# Fitting an antibody to a mixed surface on LAMTOR4

A surface that mixes charged and nonpolar groups poses a problem of hydration. Hydrocarbon is readily buried, but a carboxylate or hydroxyl that loses its water needs a new partner. The site considered here, on a molluscan late endosomal/lysosomal adaptor and MAPK and MTOR activator 4 (LAMTOR4), combines an acidic loop, largely polar helical residues, and strands bearing both aliphatic and hydroxyl side chains.

Target sequence: MAAHGIDRIPDSLGFLVLTEDGAVISSGGQLENDEVTATKITKLVHTAYNIPVTADKKDVMKRLLVVLNDVVFVITVSQHKIFVSKRIYNPQDPVPA

Starting antibody Fv: VH: QVQLQQSGPRLVRPSQTLSLTCAISGDSLTSDSRSWSWIRQSPSRGLEWLGRTLYVDKWSDDYAVSVKSRITVNPDTSRNQFTLQLNSVTPEDTALYYCARPNYKEKHGSYFFLYWGQGTLVTVSS VL: QSALTQPASVSGSPGQSITISCTGTSSDVGTELKVSWYQQHPDKAPKVLLYEVNKRPSGVSSRFSGSKSGNTASLTISGLQAEDQADYHCSSLDIESFLVFGGGTKLTVL

The two are predicted to dock like this:
Amino acid sequence: MAAHGIDRIPDSLGFLVLTEDGAVISSGGQLENDEVTATKITKLVHTAYNIPVTADKKDVMKRLLVVLNDVVFVITVSQHKIFVSKRIYNPQDPVPA
Amino acid sequence: QVQLQQSGPRLVRPSQTLSLTCAISGDSLTSDSRSWSWIRQSPSRGLEWLGRTLYVDKWSDDYAVSVKSRITVNPDTSRNQFTLQLNSVTPEDTALYYCARPNYKEKHGSYFFLYWGQGTLVTVSS
Amino acid sequence: QSALTQPASVSGSPGQSITISCTGTSSDVGTELKVSWYQQHPDKAPKVLLYEVNKRPSGVSSRFSGSKSGNTASLTISGLQAEDQADYHCSSLDIESFLVFGGGTKLTVL
Repeated sequence: MAAHGIDRIPDSLGFLVLTEDGAVISSGGQLENDEVTATKITKLVHTAYNIPVTADKKDVMKRLLVVLNDVVFVITVSQHKIFVSKRIYNPQDPVPA
Repeated sequence: QVQLQQSGPRLVRPSQTLSLTCAISGDSLTSDSRSWSWIRQSPSRGLEWLGRTLYVDKWSDDYAVSVKSRITVNPDTSRNQFTLQLNSVTPEDTALYYCARPNYKEKHGSYFFLYWGQGTLVTVSS
Repeated sequence: QSALTQPASVSGSPGQSITISCTGTSSDVGTELKVSWYQQHPDKAPKVLLYEVNKRPSGVSSRFSGSKSGNTASLTISGLQAEDQADYHCSSLDIESFLVFGGGTKLTVL
């Protein structure tokens, strides 16, 4: 994962790098080889593409955040890949980019 | 039950376009998260993944770096088939060409090809 | 993995066990070598034997097993039979190239 620096994110609990189909290319930490999470996140990304949030058809989803009690999943779609970072979430902190 | 049937010319001259077709039965080209690939095999390069097209709300294409400037994979939903076009071929493009579909199997994130076409040997020569 | 290295050939006698290796040439942080193995008889398309190192699809004999140590995956064929004579290919996902194959191994049953 060195090419995109996903392994250098502060407060990271784990990561996945997926194909658009949801196959696991690379993983680490709490998400190491977590195919169940990969499948669920891939389905979330696919579903989100089918829900037009704005009327402007030029708007393309780039990032999806799933904020839970103690963790946040930062999901980025780029270059035909899905990048997933599981991070510690403190409600008093700014939402991660 | 899923079957991939290939067709296309077996001889192509250098600098021309190689064009192959893969017809699908027992599955739909637009099935959710289905990926449709072309793979070739030659003595010098072995098996080589060339590219794929993927349907998720719209078509998304991904190609191997080695052929990215010359390749197009086109879906044809009306005929339930997809094509390979490889431009500006040279004798090094001589190979046995396969279409293939990976197994989505329980959406595990695994990527292996369960379904293959019968193969088409394409010779690029004068 | 940007490249996968397999031995060009391997041989064994009926009833014996043989092992075919598949070694990655680079290791990205957080990337484990997870291979699929394919058997290919002459004039036939490849047929998947194993995926995710050691998982068998339905209908594949338990004589085929897989393992991994470091950046090397192994396919083991036990109780070697004449029909096992074929080419064997490994493949793995790659961040840059999406999918890579090894060069293939010709298995000869003596």

All structures and effects on binding described here are computed predictions, not laboratory measurements. Residues are numbered sequentially along each chain. Each candidate is built from, and compared with, the best design so far, called the reference.

## Heavy-chain Ser110→Leu / light-chain Phe98→Tyr

These swaps remove a hydroxyl from CDR-H3 and add one to CDR-L3. The starting design has no reliable placement on the target, so neither old residue has assignable contacts. Of the two, reference and candidate, the better predicted binder is the reference. The candidate's placement is also uncertain, leaving no structural explanation.

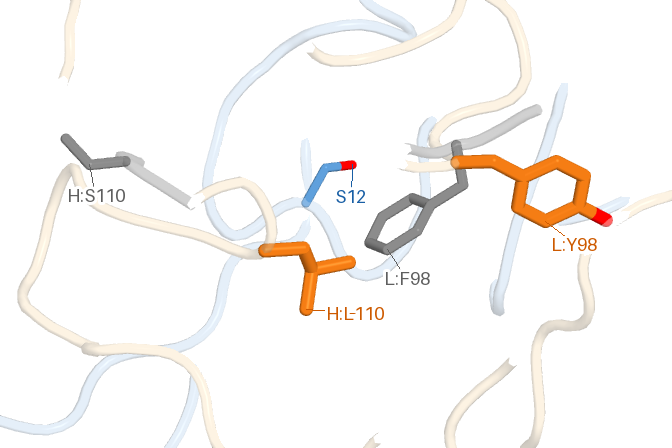
Light-chain Phe98→Tyr / heavy-chain Ser110→Leu with target Ser12, the old binder overlaid on the new pose, with old side chains gray, new ones orange and target residues blue. Throughout, dashed lines are the polar contacts of just the one model drawn; some don't hold up in repeat predictions, and the text doesn't count them.

## Heavy-chain Ser33→Gly / light-chain Glu32→Phe

CDR-H1 loses a small side chain and CDR-L1 trades an acid for a ring, again at positions without defined partners. The pair probably leaves the antibody binding less tightly in the model. No dependable complex emerges to show why, and the starting design remains the reference.

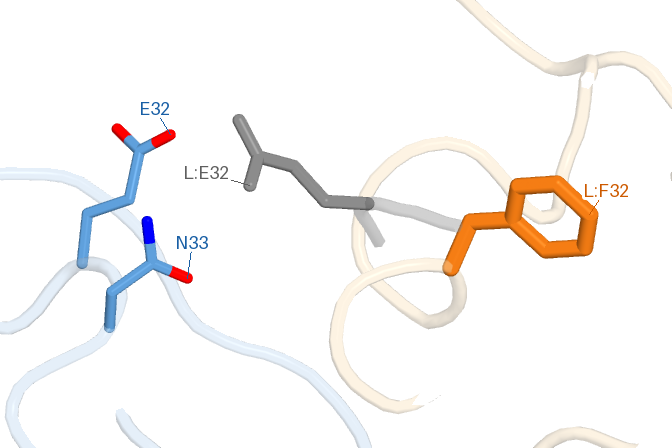
Light-chain Glu32→Phe with target Glu32 and Asn33.

## Heavy-chain Val56→Leu / Tyr104→Arg

An aliphatic residue lengthens in CDR-H2 and a cation replaces a phenol in CDR-H3, neither old residue having established contacts. The swaps are expected to raise affinity, and the candidate becomes the reference.

The antibody now takes a defined position. Heavy-chain Leu56 rests against target Glu20 and His46, while Arg104 forms a salt bridge with target Asp21 and a hydrogen bond to its backbone. Pairing a cation with the acidic loop plausibly helps, although the two swaps' contributions cannot be separated.

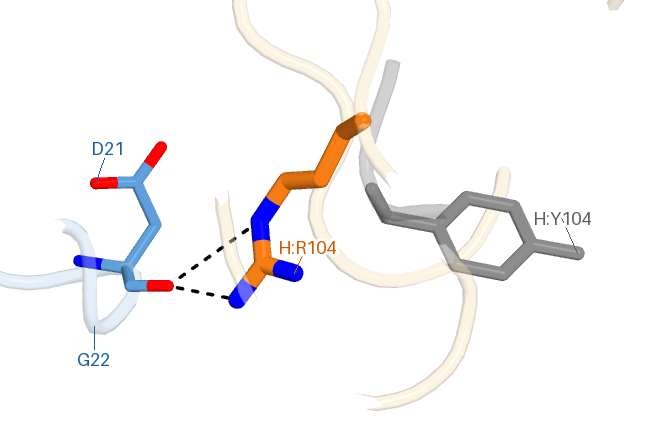
Heavy-chain Tyr104→Arg with target Asp21 and Gly22.

## Heavy-chain Tyr111→Arg / light-chain Glu52→His

Tyr111 of CDR-H3 grazes target Asp21 and Ala23, and Glu52 of CDR-L2 lies near the like charge of target Glu35. The swaps leave the predicted hold on the target looser than the reference's. Both look electrostatically sensible, yet the complex loses its definition, and no contacts can be read to explain it.

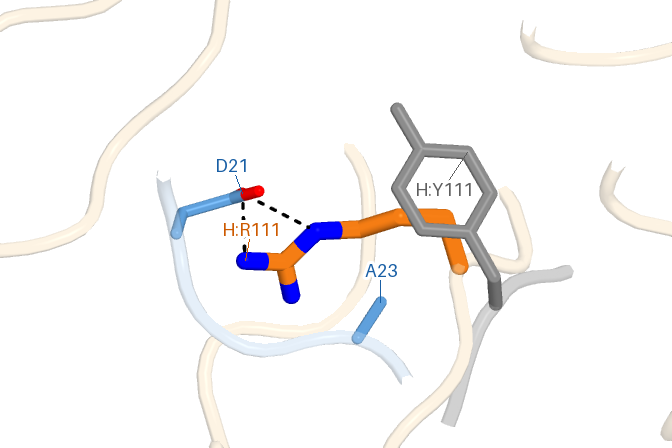
Heavy-chain Tyr111→Arg with target Asp21 and Ala23.

## Heavy-chain Gly109→Ser / light-chain Thr31→Asn / Asp94→Ser

Gly109 of CDR-H3 brushes target Ala23, Asp94 of CDR-L3 brushes target Ile25, and Thr31 of CDR-L1 has no lasting partner. The modelled interaction benefits, and all three swaps are carried forward.

Light-chain Asn31 hydrogen-bonds through its backbone to target Ser26 and also bonds to the backbone of target Ser27. The new serines remain peripheral, while heavy-chain Tyr111 gains a hydrogen bond to target Asp21. Polar pairing along the strand may contribute, as may removing an acid near an acidic site.

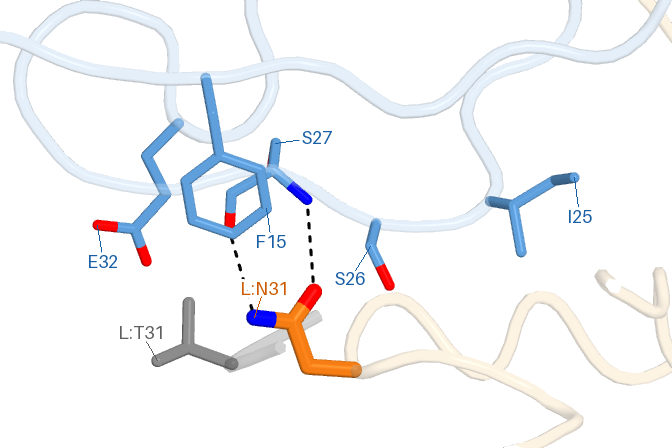
Light-chain Thr31→Asn with target Ile25, Ser26 and Ser27.

## Light-chain Asn31→His / Lys34→Met

In CDR-L1, Asn31 bonds to target Ser26 and Ser27, and Lys34 forms a salt bridge with target Glu35. With these swaps, predicted binding drops. Histidine makes a hydrogen bond to Ser26 but none to Ser27, and neutral methionine finds no stable partner. Either the altered strand bonding or the lost ion pair could be responsible.

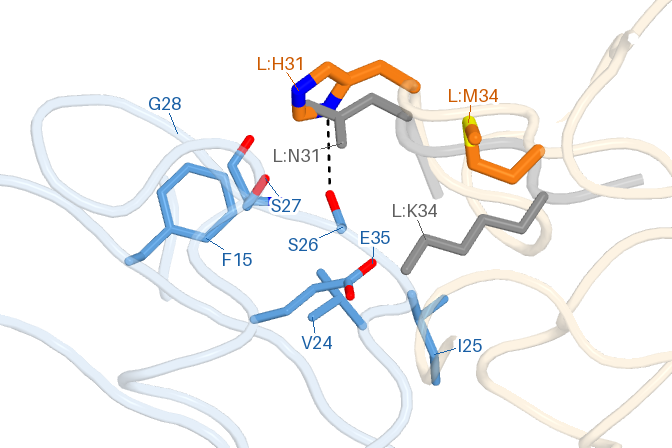
Light-chain Asn31→His / Lys34→Met with target Ser26, Ser27 and Glu35.

## Heavy-chain Asp57→Gln / light-chain Val29→Ile

Asp57 of CDR-H2 hydrogen-bonds to target Asn50, and Val29 of CDR-L1 just reaches target Ile25. Between reference and candidate, the stronger computed binder is the reference.

Glutamine retains the Asn50 bond, while isoleucine makes no persistent contact. Elsewhere, heavy-chain Arg52 shifts its salt bridge from target Asp21 to Glu20, and light-chain Asn31 loses its backbone bond to target Ser26. The larger residues may be unsettling their neighbors.

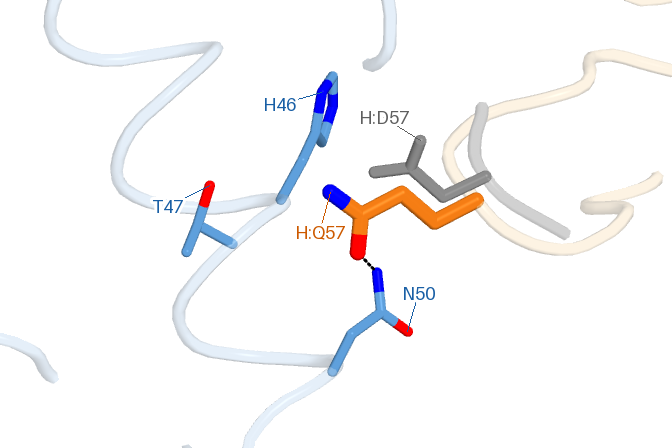
Heavy-chain Asp57→Gln with target His46, Thr47 and Asn50.

## Light-chain Val29→Tyr / Glu32→Val

Val29 is marginal, but Glu32 lies along target Val24, Ile25 and Ser26, pairs backbones with Ile25 and hydrogen-bonds to Ser27. The swaps probably leave the modelled antibody binding about as tightly, so the reference stands.

Tyrosine finds no steady partner. The new valine keeps the backbone pairing and loses the Ser27 bond, suggesting that the carboxylate is dispensable.

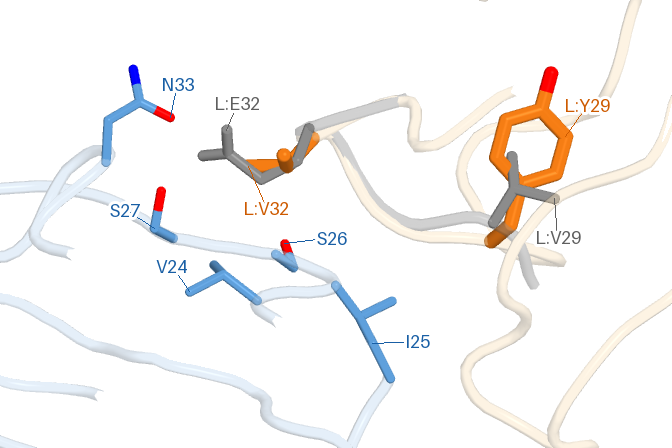
Light-chain Val29→Tyr / Glu32→Val with target Val24, Ile25, Ser26 and Ser27.

## Heavy-chain Leu54→Lys / Asp61→Thr / light-chain Ile95→Val

In CDR-H2, Leu54 covers target Glu20 and Asp21, and the Asp61 backbone bonds to target His80. Ile95 of CDR-L3 leans on target Ile25 and makes a backbone bond to target Lys81. Together the swaps are expected to lower affinity sharply.

The new lysine forms a salt bridge with Asp21, but threonine loses the His80 bond and the shorter valine loses the Ile25 packing. An added ion pair apparently cannot offset these losses, though no single swap can be blamed.

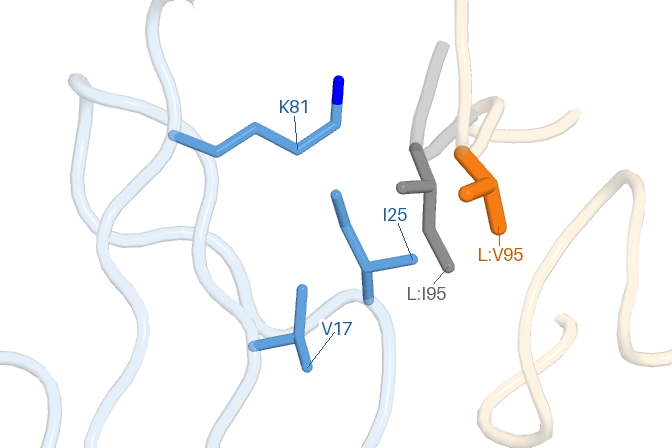
Light-chain Ile95→Val with target Val17, Ile25 and Lys81.

## Light-chain Ile95→Trp

The same isoleucine, touching target Ile25 and Lys81, now changes alone. The swap leaves the computed grip looser than the reference's.

Tryptophan keeps both contacts and also reaches target His4, Val17 and Phe83, but light-chain Asn31 loses its backbone bond to target Ser26. The bulky indole may gain its extra surface at the expense of the fit along the strand.

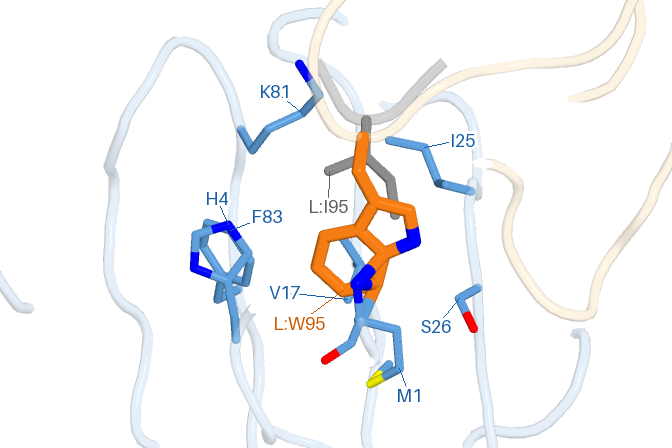
Light-chain Ile95→Trp with target His4, Val17, Ile25, Lys81 and Phe83.

## Light-chain Leu93→Gly

Leu93 of CDR-L3 sits against target Thr19, Ala23 and Ile25. With glycine here, the predicted interaction suffers greatly, and the antibody no longer has a reliable placement. This lone swap suggests that the leucine is a nonpolar anchor, although glycine's flexibility could also disorder the loop.

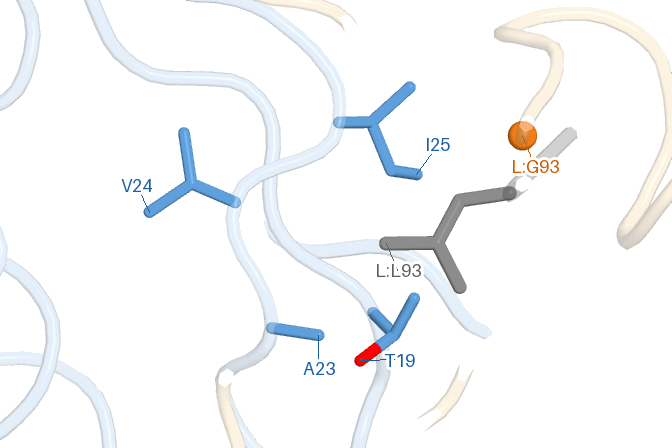
Light-chain Leu93→Gly with target Thr19, Ala23 and Ile25.

## Heavy-chain Leu54→His / Leu56→His / light-chain Ser97→Asn

Both leucines contact target Glu20 and Asp21, Leu56 also meets target His46, and Ser97 of CDR-L3 skims target Lys81. Given these swaps, predicted binding stays about level, and the reference is retained.

Heavy-chain His54 hydrogen-bonds to Glu20 and His56 to His46, while the asparagine is unengaged. The new bonds may roughly repay the cost of dehydrating polar rings and giving up packing against Asp21.

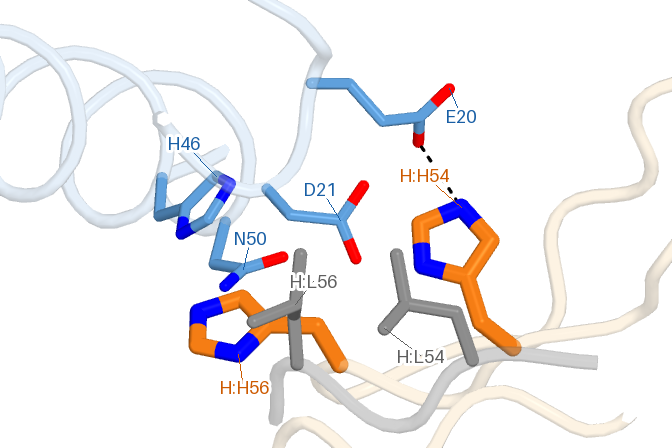
Heavy-chain Leu54→His / Leu56→His with target Glu20, Asp21 and His46.

## Light-chain Glu32→Leu

Glu32 runs along target Val24 to Ser27, both packing and hydrogen-bonding. Of the reference and the leucine candidate, the better predicted binder is the candidate, which becomes the reference.

Leucine itself makes no consistent contact, and light-chain Asn31 loses its backbone bond to target Ser26. Meanwhile, heavy-chain His108 and Ser110 replace Tyr111 as hydrogen-bond partners of target Asp21. Local contacts do not explain the gain, which may come from this rearrangement. Charge removal alone is a doubtful explanation, since phenylalanine and valine here, each accompanied by another swap, bring no improvement.

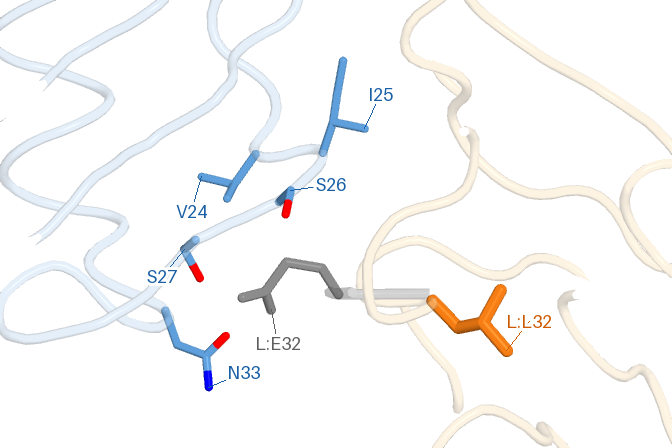
Light-chain Glu32→Leu with target Val24, Ile25, Ser26 and Ser27.

## Heavy-chain Asp57→Gly / light-chain Leu33→Asn

Asp57 touches and hydrogen-bonds to target Asn50, while Leu33 of CDR-L1 rests on target Asn33. The pair probably leaves the antibody binding more tightly in the model, and both swaps are kept.

The new asparagine hydrogen-bonds to target Asn33, matching amide with amide. Glycine scarcely meets Asn50, but the backbone of heavy-chain Leu56 now bonds to it, and heavy-chain Asp62 gains a salt bridge with target Lys81. Glycine may let CDR-H2 settle against the helix, though either swap could carry the gain.

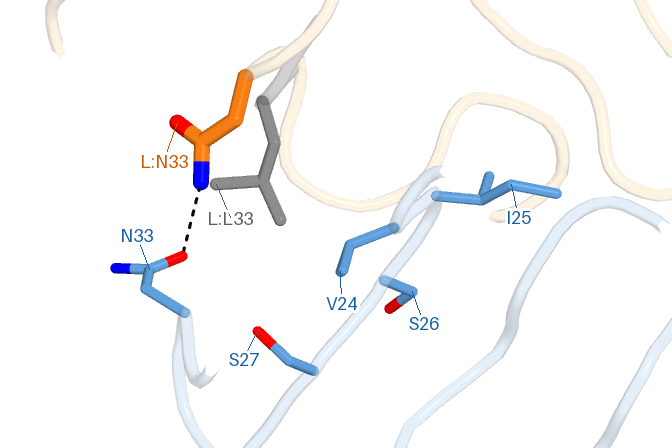
Light-chain Leu33→Asn with target Val24 to Ser27 and Asn33.

## Heavy-chain Leu56→Asn / light-chain Leu93→Phe / Phe98→Met

Leu56 engages target Glu20, His46 and Asn50. Leu93 covers target Thr19, Ala23 and Ile25, and Phe98 also abuts Thr19. These swaps are expected to lower affinity substantially. No trustworthy complex remains, so lost packing in CDR-H2 and crowding in CDR-L3 are only possible explanations.

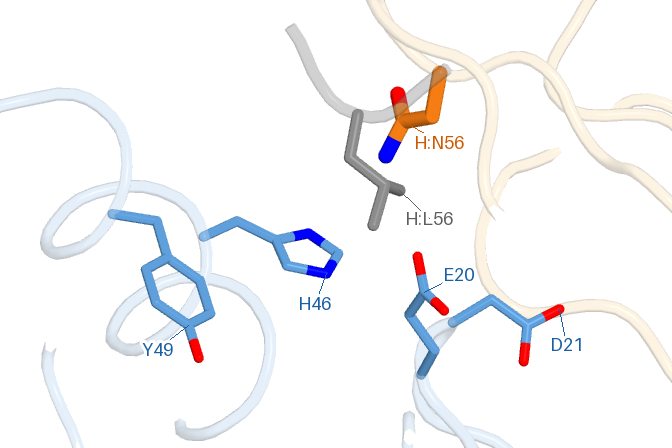
Heavy-chain Leu56→Asn with target Glu20, Asp21, His46 and Tyr49.

## What the site asks of a binder

The best design carries heavy-chain Val56→Leu / Asp57→Gly / Tyr104→Arg / Gly109→Ser and light-chain Thr31→Asn / Glu32→Leu / Leu33→Asn / Asp94→Ser. It is predicted to bind far better than the starting antibody, with moderate confidence in the modelled interface.

Final sequence: VH: QVQLQQSGPRLVRPSQTLSLTCAISGDSLTSDSRSWSWIRQSPSRGLEWLGRTLYLGKWSDDYAVSVKSRITVNPDTSRNQFTLQLNSVTPEDTALYYCARPNRKEKHSSYFFLYWGQGTLVTVSS VL: QSALTQPASVSGSPGQSITISCTGTSSDVGNLNKVSWYQQHPDKAPKVLLYEVNKRPSGVSSRFSGSKSGNTASLTISGLQAEDQADYHCSSLSIESFLVFGGGTKLTVL

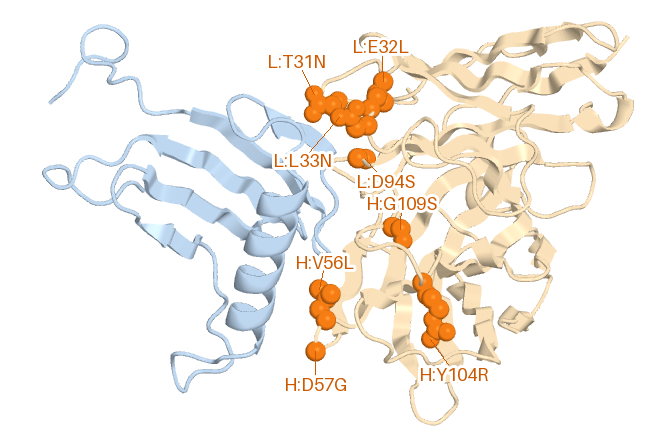
The whole final complex, with the target pale blue, the antibody pale orange and side chains that differ from the start as orange spheres.

The predictions favor medium-sized aliphatic side chains over the target's Val17, Thr19, Ala23 and Ile25 patch, supplied by light-chain Leu93 and Ile95 and flanked by Phe98. Around it they favor polar partners: light-chain Asn31 for the strand backbone, Asn33 for target Asn33 and Lys34 for target Glu35. Leucine is preferred at light-chain 32, apparently indirectly.

At target Asp21, the favored arrangement combines a cation, a hydroxyl and packing, from heavy-chain Arg52, Ser110 and Leu54. Heavy-chain Arg104 is retained, though absent from the final contacts. Heavy-chain Leu56, beside a flexible Gly57, meets target His46 and Asn50, and paired histidines are tolerated at heavy-chain 54 and 56. Heavy-chain Ser60, Asp61 and Asp62 provide polar contacts with target His80 and Lys81.

The predictions disfavor stripping the side chain from light-chain 93 or placing tryptophan at 95. Less certainly, because other swaps accompany them, they disfavor losing light-chain Lys34 or adding cations at heavy-chain 54 or 111. An extra contact appears worthwhile only when the rest of the interface can accommodate it.